A minibinder against a Dysgonomonas helix-turn-helix protein

The starting binder, 91 residues long, covers a largely nonpolar face of the first helix of a helix-turn-helix domain-containing protein from Dysgonomonas, and reaches onto neighbouring segments. All structures and binding changes described here come from computation, not from observation.

Target sequence: MELKIIGECTLNKISDEIKQLLEKSRKLRSSQKENKYLDNQDVCLLLNISPRTLQTYRDKRILPYIQIDRKCYYKLEDVNLFIEKNMSVTK

Starting binder sequence: SEYYMARFLDATKGNPTLRLYAILFVQAMRIAMKRLDPKSPSEIRGAKRILEEAIEELASDPDMSDKDRKEFLRLARKANSDVIDALLAAQ

This is the structural model for those sequences.
């Protein structure tokens, strides 16, 4: 068995997983505006809250997020849903 | 490699649509980094090609504006090269 064959197995797994990521993301990449991502600063501005309050929302798991290299990113759709459920305008 | 990924995402500040594509490419890079053997130049070079294909597929998305497509190609290709060159230099 060649070492090249072992390396090709790894590369095939990488390629397959990336293809699955891109296929699953196709609907996210459609022209729906709610599929955009915000960072911490964007969310604080949009919700008019402090970074500490945003940390609390993350810790209580009431605002979904993705973490990449100690930075958090939020789907605009999730933030809008949070506003509708937790920040009633009728009051 | 997380350093270069974070710098890549920082370059998308103020453009939420571009940031979506950048986050997806970062996720693709993480898939490759998780599986490849960093002591194998052949796996590193193979992963670079697979990631270049992912960049081209993301950039071919018809919902991306020509301006965003050009900027994504520039940023993602640089991030890919920086990560891969750092891995190869560590040999």
């Amino acid at each position: 068995m060649e070492l090249k064959i072992i390396g090709e197995c790894t590369l095939n797994k990488i390629s397959d997983e990336i293809k699955q990521l891109l296929e699953k993301s196709r609907k996210l990449r459609s022209s729906q505006k709610e599929n955009k991502y915000l960072d911490n600063q964007d969310v604080c501005l949009l919700l008019n809250i402090s970074p500490r309050t945003l940390q609390t929302y993350r810790d209580k798991r009431i605002l979904p997020y993705i973490q990449i290299d100690r930075k958090c990113y939020y789907k605009l759709e999730d933030v809008n849903l949070f506003i509708e459920k937790n920040m009633s305008v009728t009051k | 490699s997380e350093y270069y990924m974070a710098r890549f995402l920082d370059a998308t500040k103020g453009n939420p649509t571009l940031r979506l594509y950048a986050i997806l490419f970062v996720q693709a890079m993480r898939i490759a980094m998780k599986r490849l053997d960093p002591k194998s130049p052949s796996e590193i070079r193979g992963a670079k090609r697979i990631l270049e294909e992912a960049i081209e597929e993301l950039a071919s998305d018809p919902d991306m504006s020509d301006k965003d497509r050009k900027e994504f190609l520039r940023l993602a290709r640089k991030a890919n090269s920086d990560v891969i060159d750092a891995l190869l230099a560590a040999q």

The binder's second and third helices lie against target I14, I18, L21, L22 and R29, while its first helix meets target I68, K71 and Y73. Each trial alters the reference, meaning the best design so far, and is compared with it. Swaps always refer to binder residues.

In trial 1, L9M in the first helix seems not to matter for predicted binding. The leucine rests against target I68 and Y73, whereas the methionine only grazes target M87. Binder R19 and I23 gain contacts with target E84 and I83, which may offset the loss. The reference stays.

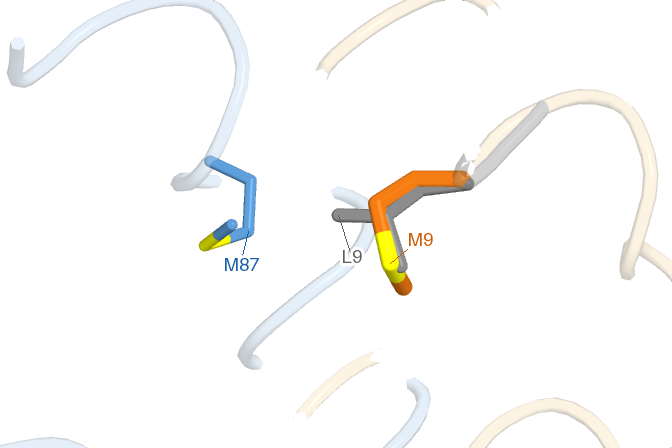
L9M beside target M87, with the old binder overlaid on the new pose, the old side chain in gray, the new one in orange and target residues in blue. Dashes in these pictures mark polar contacts in a single prediction; a bond that most other predictions lack is treated as absent in the text.

The L20Q variant of trial 2 is predicted to be less able to bind. In the second helix, L20 lies against target R29 and Y37; glutamine meets target N35 instead, and binder L24 and L58 also lose R29. A polar amide is probably a poor partner for the aromatic ring and the arginine's hydrocarbon stem. Leucine is kept.

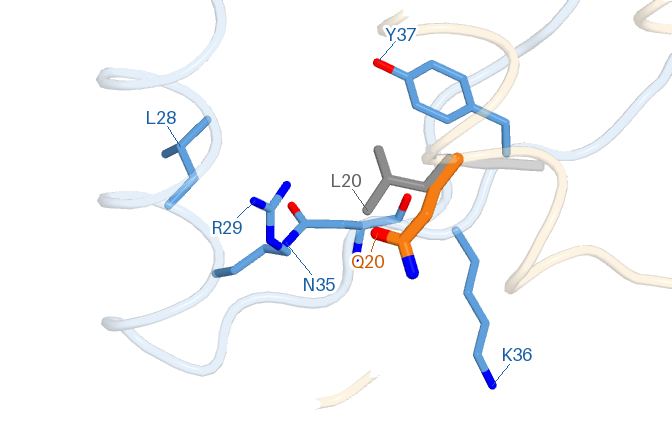
L20Q with target L28, R29, N35, K36 and Y37.

Checked in silico, D61M in trial 3 looks like a downgrade. This loop aspartate forms a salt bridge with target R29, which neutral methionine cannot make. The variant has no reliable placement on the target, so the lost charge pair is a likely but unconfirmed cause. The swap is dropped.

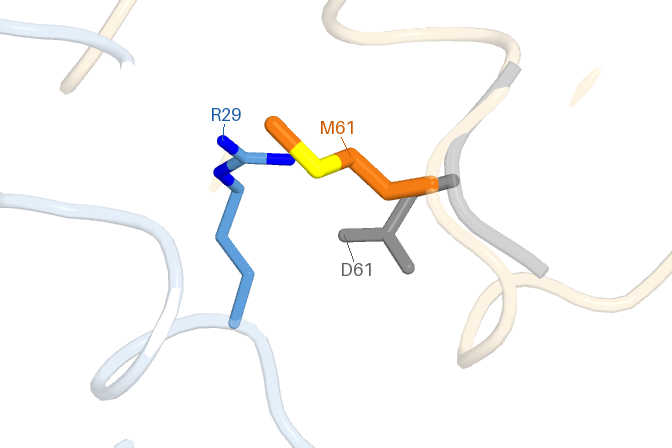
D61M near target R29, with the variant overlaid on the earlier design's pose.

With A28K in trial 4, the reference is expected to remain by far the better binder. The small alanine in the second helix sits against target I18. The variant's arrangement is uncertain, but a long, charged lysine would plausibly crowd this nonpolar spot and lack a partner for its charge.

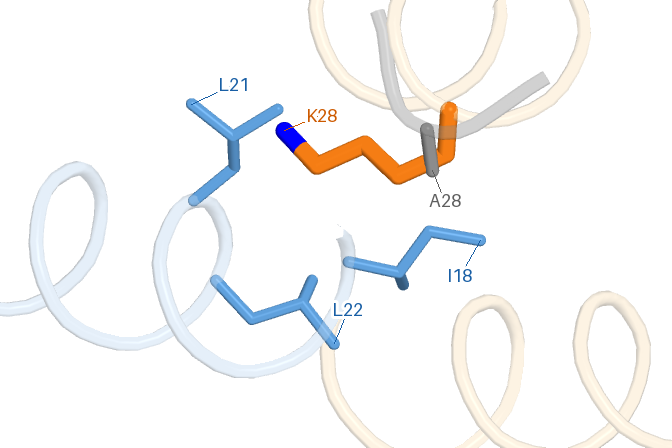
A28K with target I18, L21 and L22.

Carrying L58Q in trial 5, the binder is impaired in predicted binding. L58, in the third helix, touches target L22 and R29, while glutamine retains only L22. The binder moves, its I23 reaching target I83 and its L24 losing R29. Thinner nonpolar cover around that arginine may explain the decline, and leucine stays.

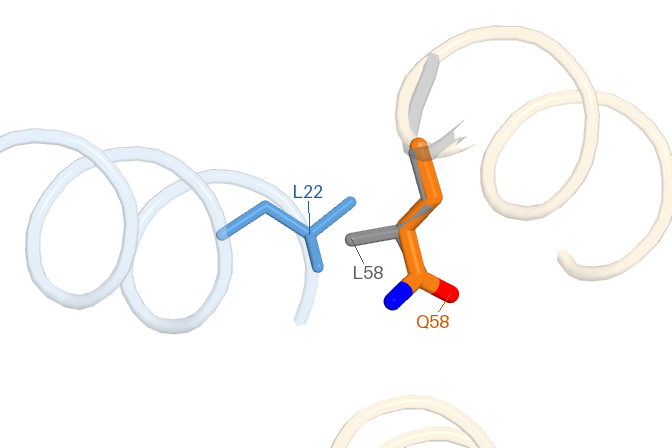
L58Q beside target L22, with the old binder overlaid on the new pose.

In trial 6, L24M seems to hurt modelled binding. The second-helix leucine contacts target S25 and R29; methionine keeps only S25, and binder L58 loses R29 too. Both side chains are nonpolar, so the branched shape of leucine probably matters. The reference is unchanged.

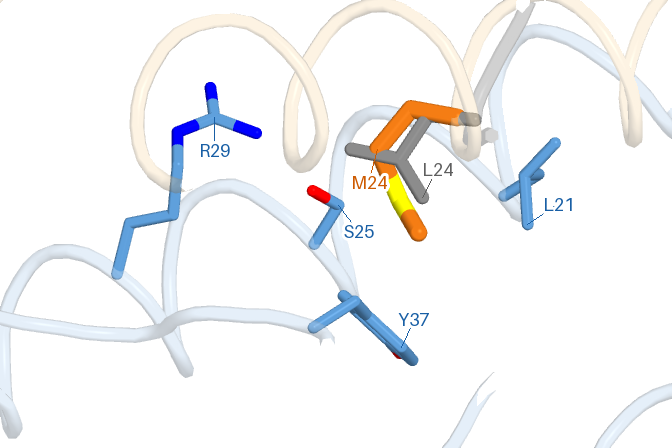
L24M with target L21, S25, R29 and Y37.

The I31R variant of trial 7 is predicted to be about as able to bind. In the second helix, I31 lies against target E17, I18 and L21. Arginine gives up I18, keeps the other two and hydrogen-bonds to target N48. The repositioned binder also reaches target I83, L46 and M87 through I23, L24 and R30, respectively. Gains and losses apparently cancel, and the swap is not retained.

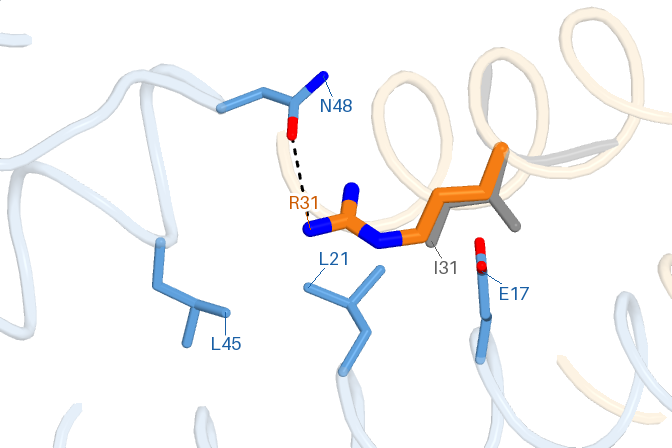
I31R with target E17, L21, L45 and N48, the old binder overlaid on the new pose.

Trial 8 pairs L24K with R35N, which looks like a large downgrade in silico. The swaps, both in the second helix, put a charge where leucine meets target S25 and R29, and remove an arginine that lies along target K13 and I14 and forms a salt bridge with target E17. Either could be damaging. No dependable complex emerges, their effects cannot be separated, and both are discarded.

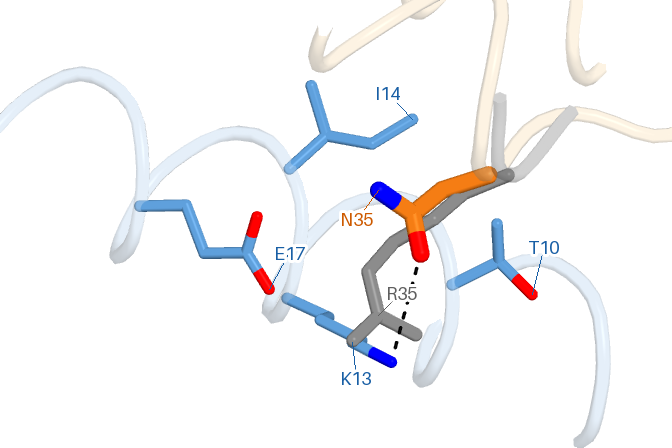
R35N with target T10, K13, I14 and E17.

With E43Q in trial 9, the reference is roughly matched in predicted binding. Both side chains touch target G7 and T10 from the third helix, and binder I23 gains target I83. The glutamate has no salt bridge to lose, which may be why its charge seems dispensable. The reference stays.

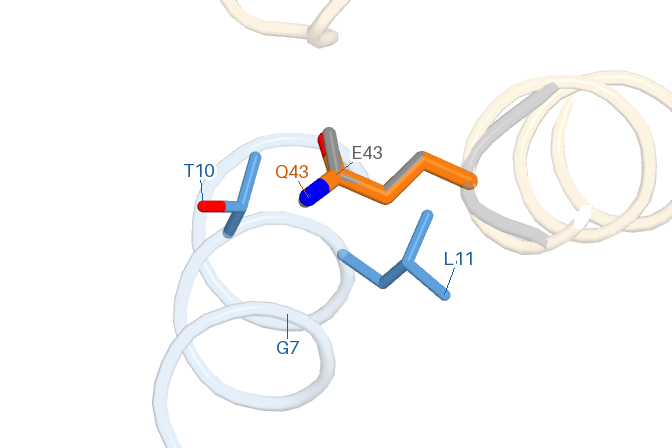
E43Q with target G7, T10 and L11, the old binder overlaid on the new pose.

Carrying R19S in trial 10, the binder is greatly improved in predicted binding. The second-helix arginine only brushes target Y37 and Y73, whereas serine hydrogen-bonds to target N80. The binder settles differently: its E2 and M5 meet target M87 and its L9 meets target I83, although its Q27 loses target L21 and its E43 loses target G7. The shorter side chain may let the binder approach the target's C-terminal helix. This variant becomes the reference.

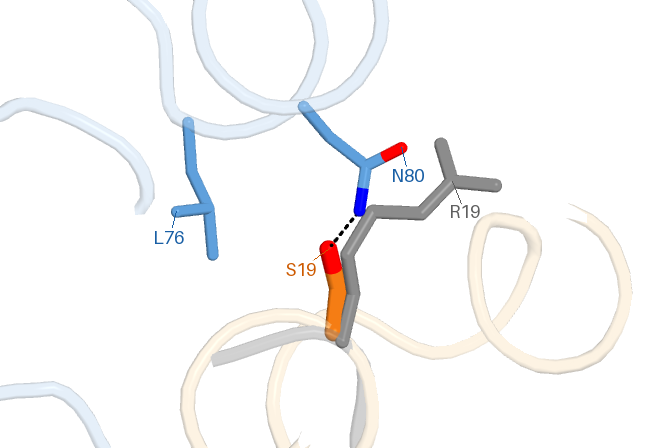
R19S with target L76 and N80, the old binder overlaid on the new pose.

In trial 11, L20F seems to hurt computed binding severely. L20 now sits among target L28, R29, L46 and L76, and phenylalanine retains only R29. Binder E2, M5 and L9 lose their recent contacts, and a new salt bridge from binder E57 to target R26 does not compensate. The rigid ring is probably too bulky for this pocket, and leucine is kept.

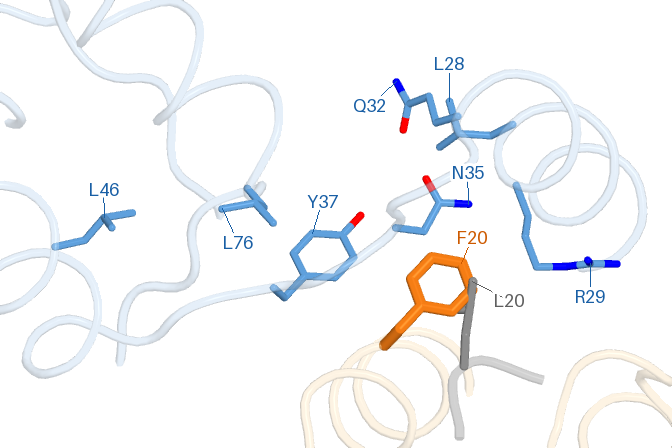
L20F with target L28, R29, Q32, N35, Y37, L46 and L76.

The D10E and K13R variant of trial 12 is predicted to be better able to bind. In the first helix, binder K13 scarcely reaches target N80 and E84. Arginine lies against target E77, N80 and L81, with a hydrogen bond to N80 and a salt bridge to E84. Binder position 10 remains unfavorably close to the like charge of E84, while binder S19 gains target L76 and binder E43 regains target G7. The contacts point toward the arginine, but neither swap is tested alone. Both enter the reference.

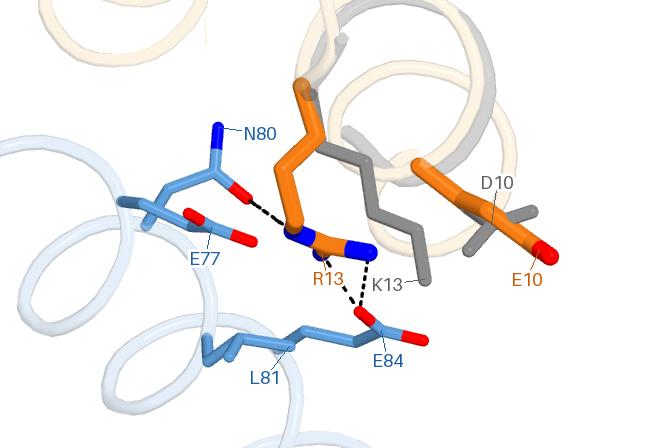
K13R and D10E with target E77, N80, L81 and E84.

Checked in silico, I31N in trial 13 looks like a downgrade. Isoleucine covers target E17, I18 and L21, whereas asparagine makes only a glancing contact with E17. Since arginine was tolerated earlier, the position seems to need enough hydrocarbon to reach L21, which a short amide lacks. Isoleucine stays.

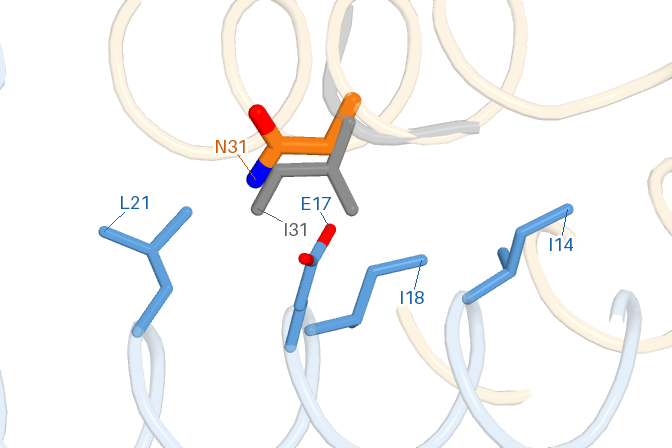
I31N with target I14, E17, I18 and L21.

With S19G and E57V together in trial 14, the reference is expected to remain the better binder. Glycine loses the serine's hydrogen bond to target N80 and most of its contact with target L76, while valine in the third helix touches target L22 as glutamate does. Binder R13 loosens from target E77 and N80, and binder L58 from target R29. The missing hydroxyl is a plausible cause, although both residues are also weaker helix formers and neither swap is isolated.

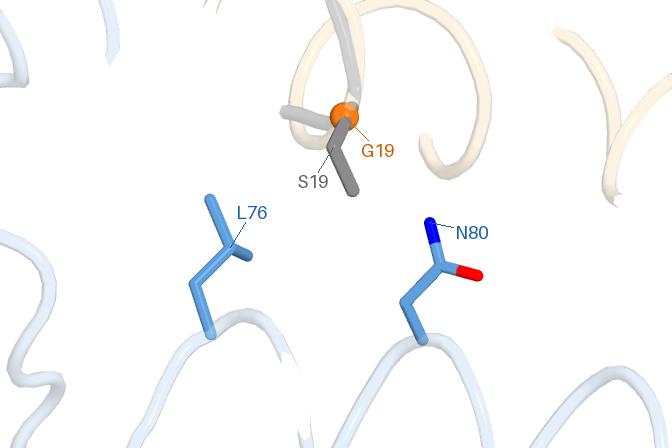
S19G with target L76 and N80.

Carrying L9I in trial 15, the binder is heavily impaired in predicted binding. L9 now contacts target N80, I83, E84 and M87, but isoleucine only skims I83 and E84. Binder R13 loses packing against target E77 and N80, and binder S19 its hydrogen bond. Branching next to the backbone probably fits badly here; methionine, tolerated in the earlier arrangement, has no such branch. Leucine is kept.

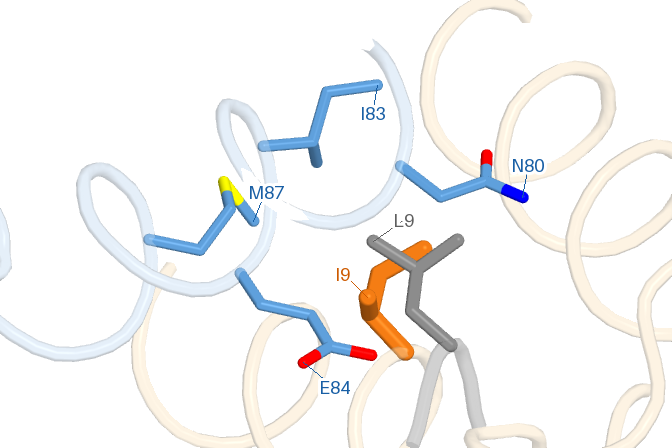
L9I with target N80, I83, E84 and M87.

In trial 16, L20K with L58F seems to hurt modelled binding severely. Lysine leaves the pocket of target L28, R29, L46 and L76 and just reaches target Q32, while phenylalanine keeps target L22 but not R29. Binder Y21 and L24 also lose R29, and L24 loses target L21, though binder D61 gains packing against R29. A charge is ill suited to that pocket, but the added bulk at position 58 may contribute. Both swaps are dropped.

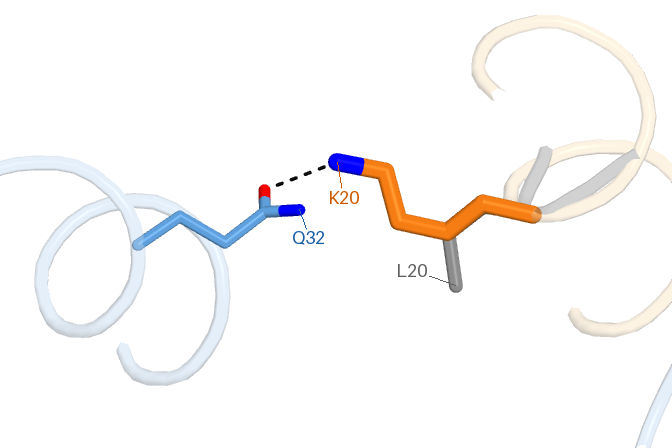
L20K near target Q32, with the old binder overlaid on the new pose.

The E2W variant of trial 17 is predicted to be better able to bind. Near the start of the first helix, glutamate touches target M87 and hydrogen-bonds to target T90. Tryptophan spreads over target I83, E84, M87 and S88 and hydrogen-bonds to the E84 backbone. Binder L9 gains a backbone hydrogen bond to target N80 and binder I23 reaches target V79, while binder M5 loses M87. The broad ring seems to suit this partly nonpolar patch, and the variant becomes the reference.

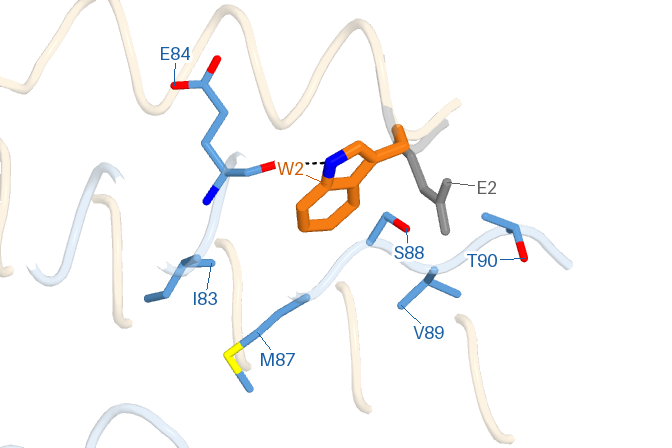
E2W with target I83, E84, M87, S88, V89 and T90.

Checked in silico, L36F in trial 18 looks like a wash. The loop leucine lies at the fringe of target T10 and I14; phenylalanine instead contacts target K91, with a backbone hydrogen bond. That residue ends the target chain and may be too mobile to add much. The swap is not retained.

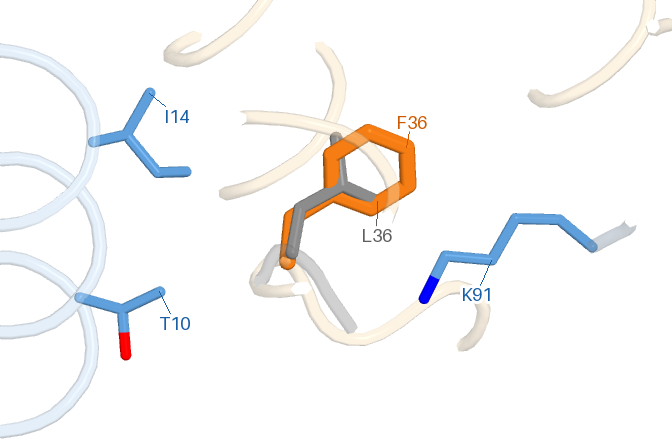
L36F with target T10, I14 and K91.

The best design is the trial 17 variant, carrying E2W, D10E, K13R and R19S. It is predicted to bind far better than the starting design, with a confidently modelled interface.

Final binder sequence: SWYYMARFLEATRGNPTLSLYAILFVQAMRIAMKRLDPKSPSEIRGAKRILEEAIEELASDPDMSDKDRKEFLRLARKANSDVIDALLAAQ

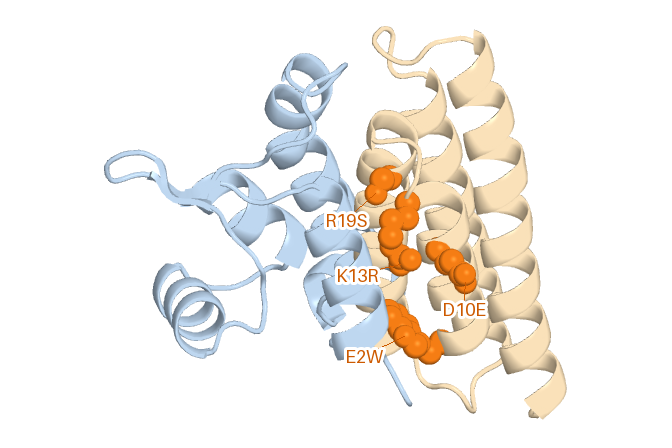
The final complex, with the target in pale blue, the binder in pale orange and side chains that differ from the start as orange spheres.

The predictions favor a binder that grips both the target's first helix and its C-terminal helix. On the first, they favor a small alanine at binder position 28 against target I18, and a side chain with enough hydrocarbon at 31. Around target R29, they favor leucines at binder positions 20, 24 and 58, with an aspartate at 61 to pair with the charge. On the C-terminal helix, they favor a small hydrogen-bonding serine at binder position 19, leucine at 9 and tryptophan at 2, along with arginine at 13, tested only together with glutamate at 10. Binder positions 36 and 43 appear more forgiving. The predictions argue against charges or short polar groups in the nonpolar contacts, an aromatic ring at 20, and even conservative changes of shape such as isoleucine at 9 or methionine at 24.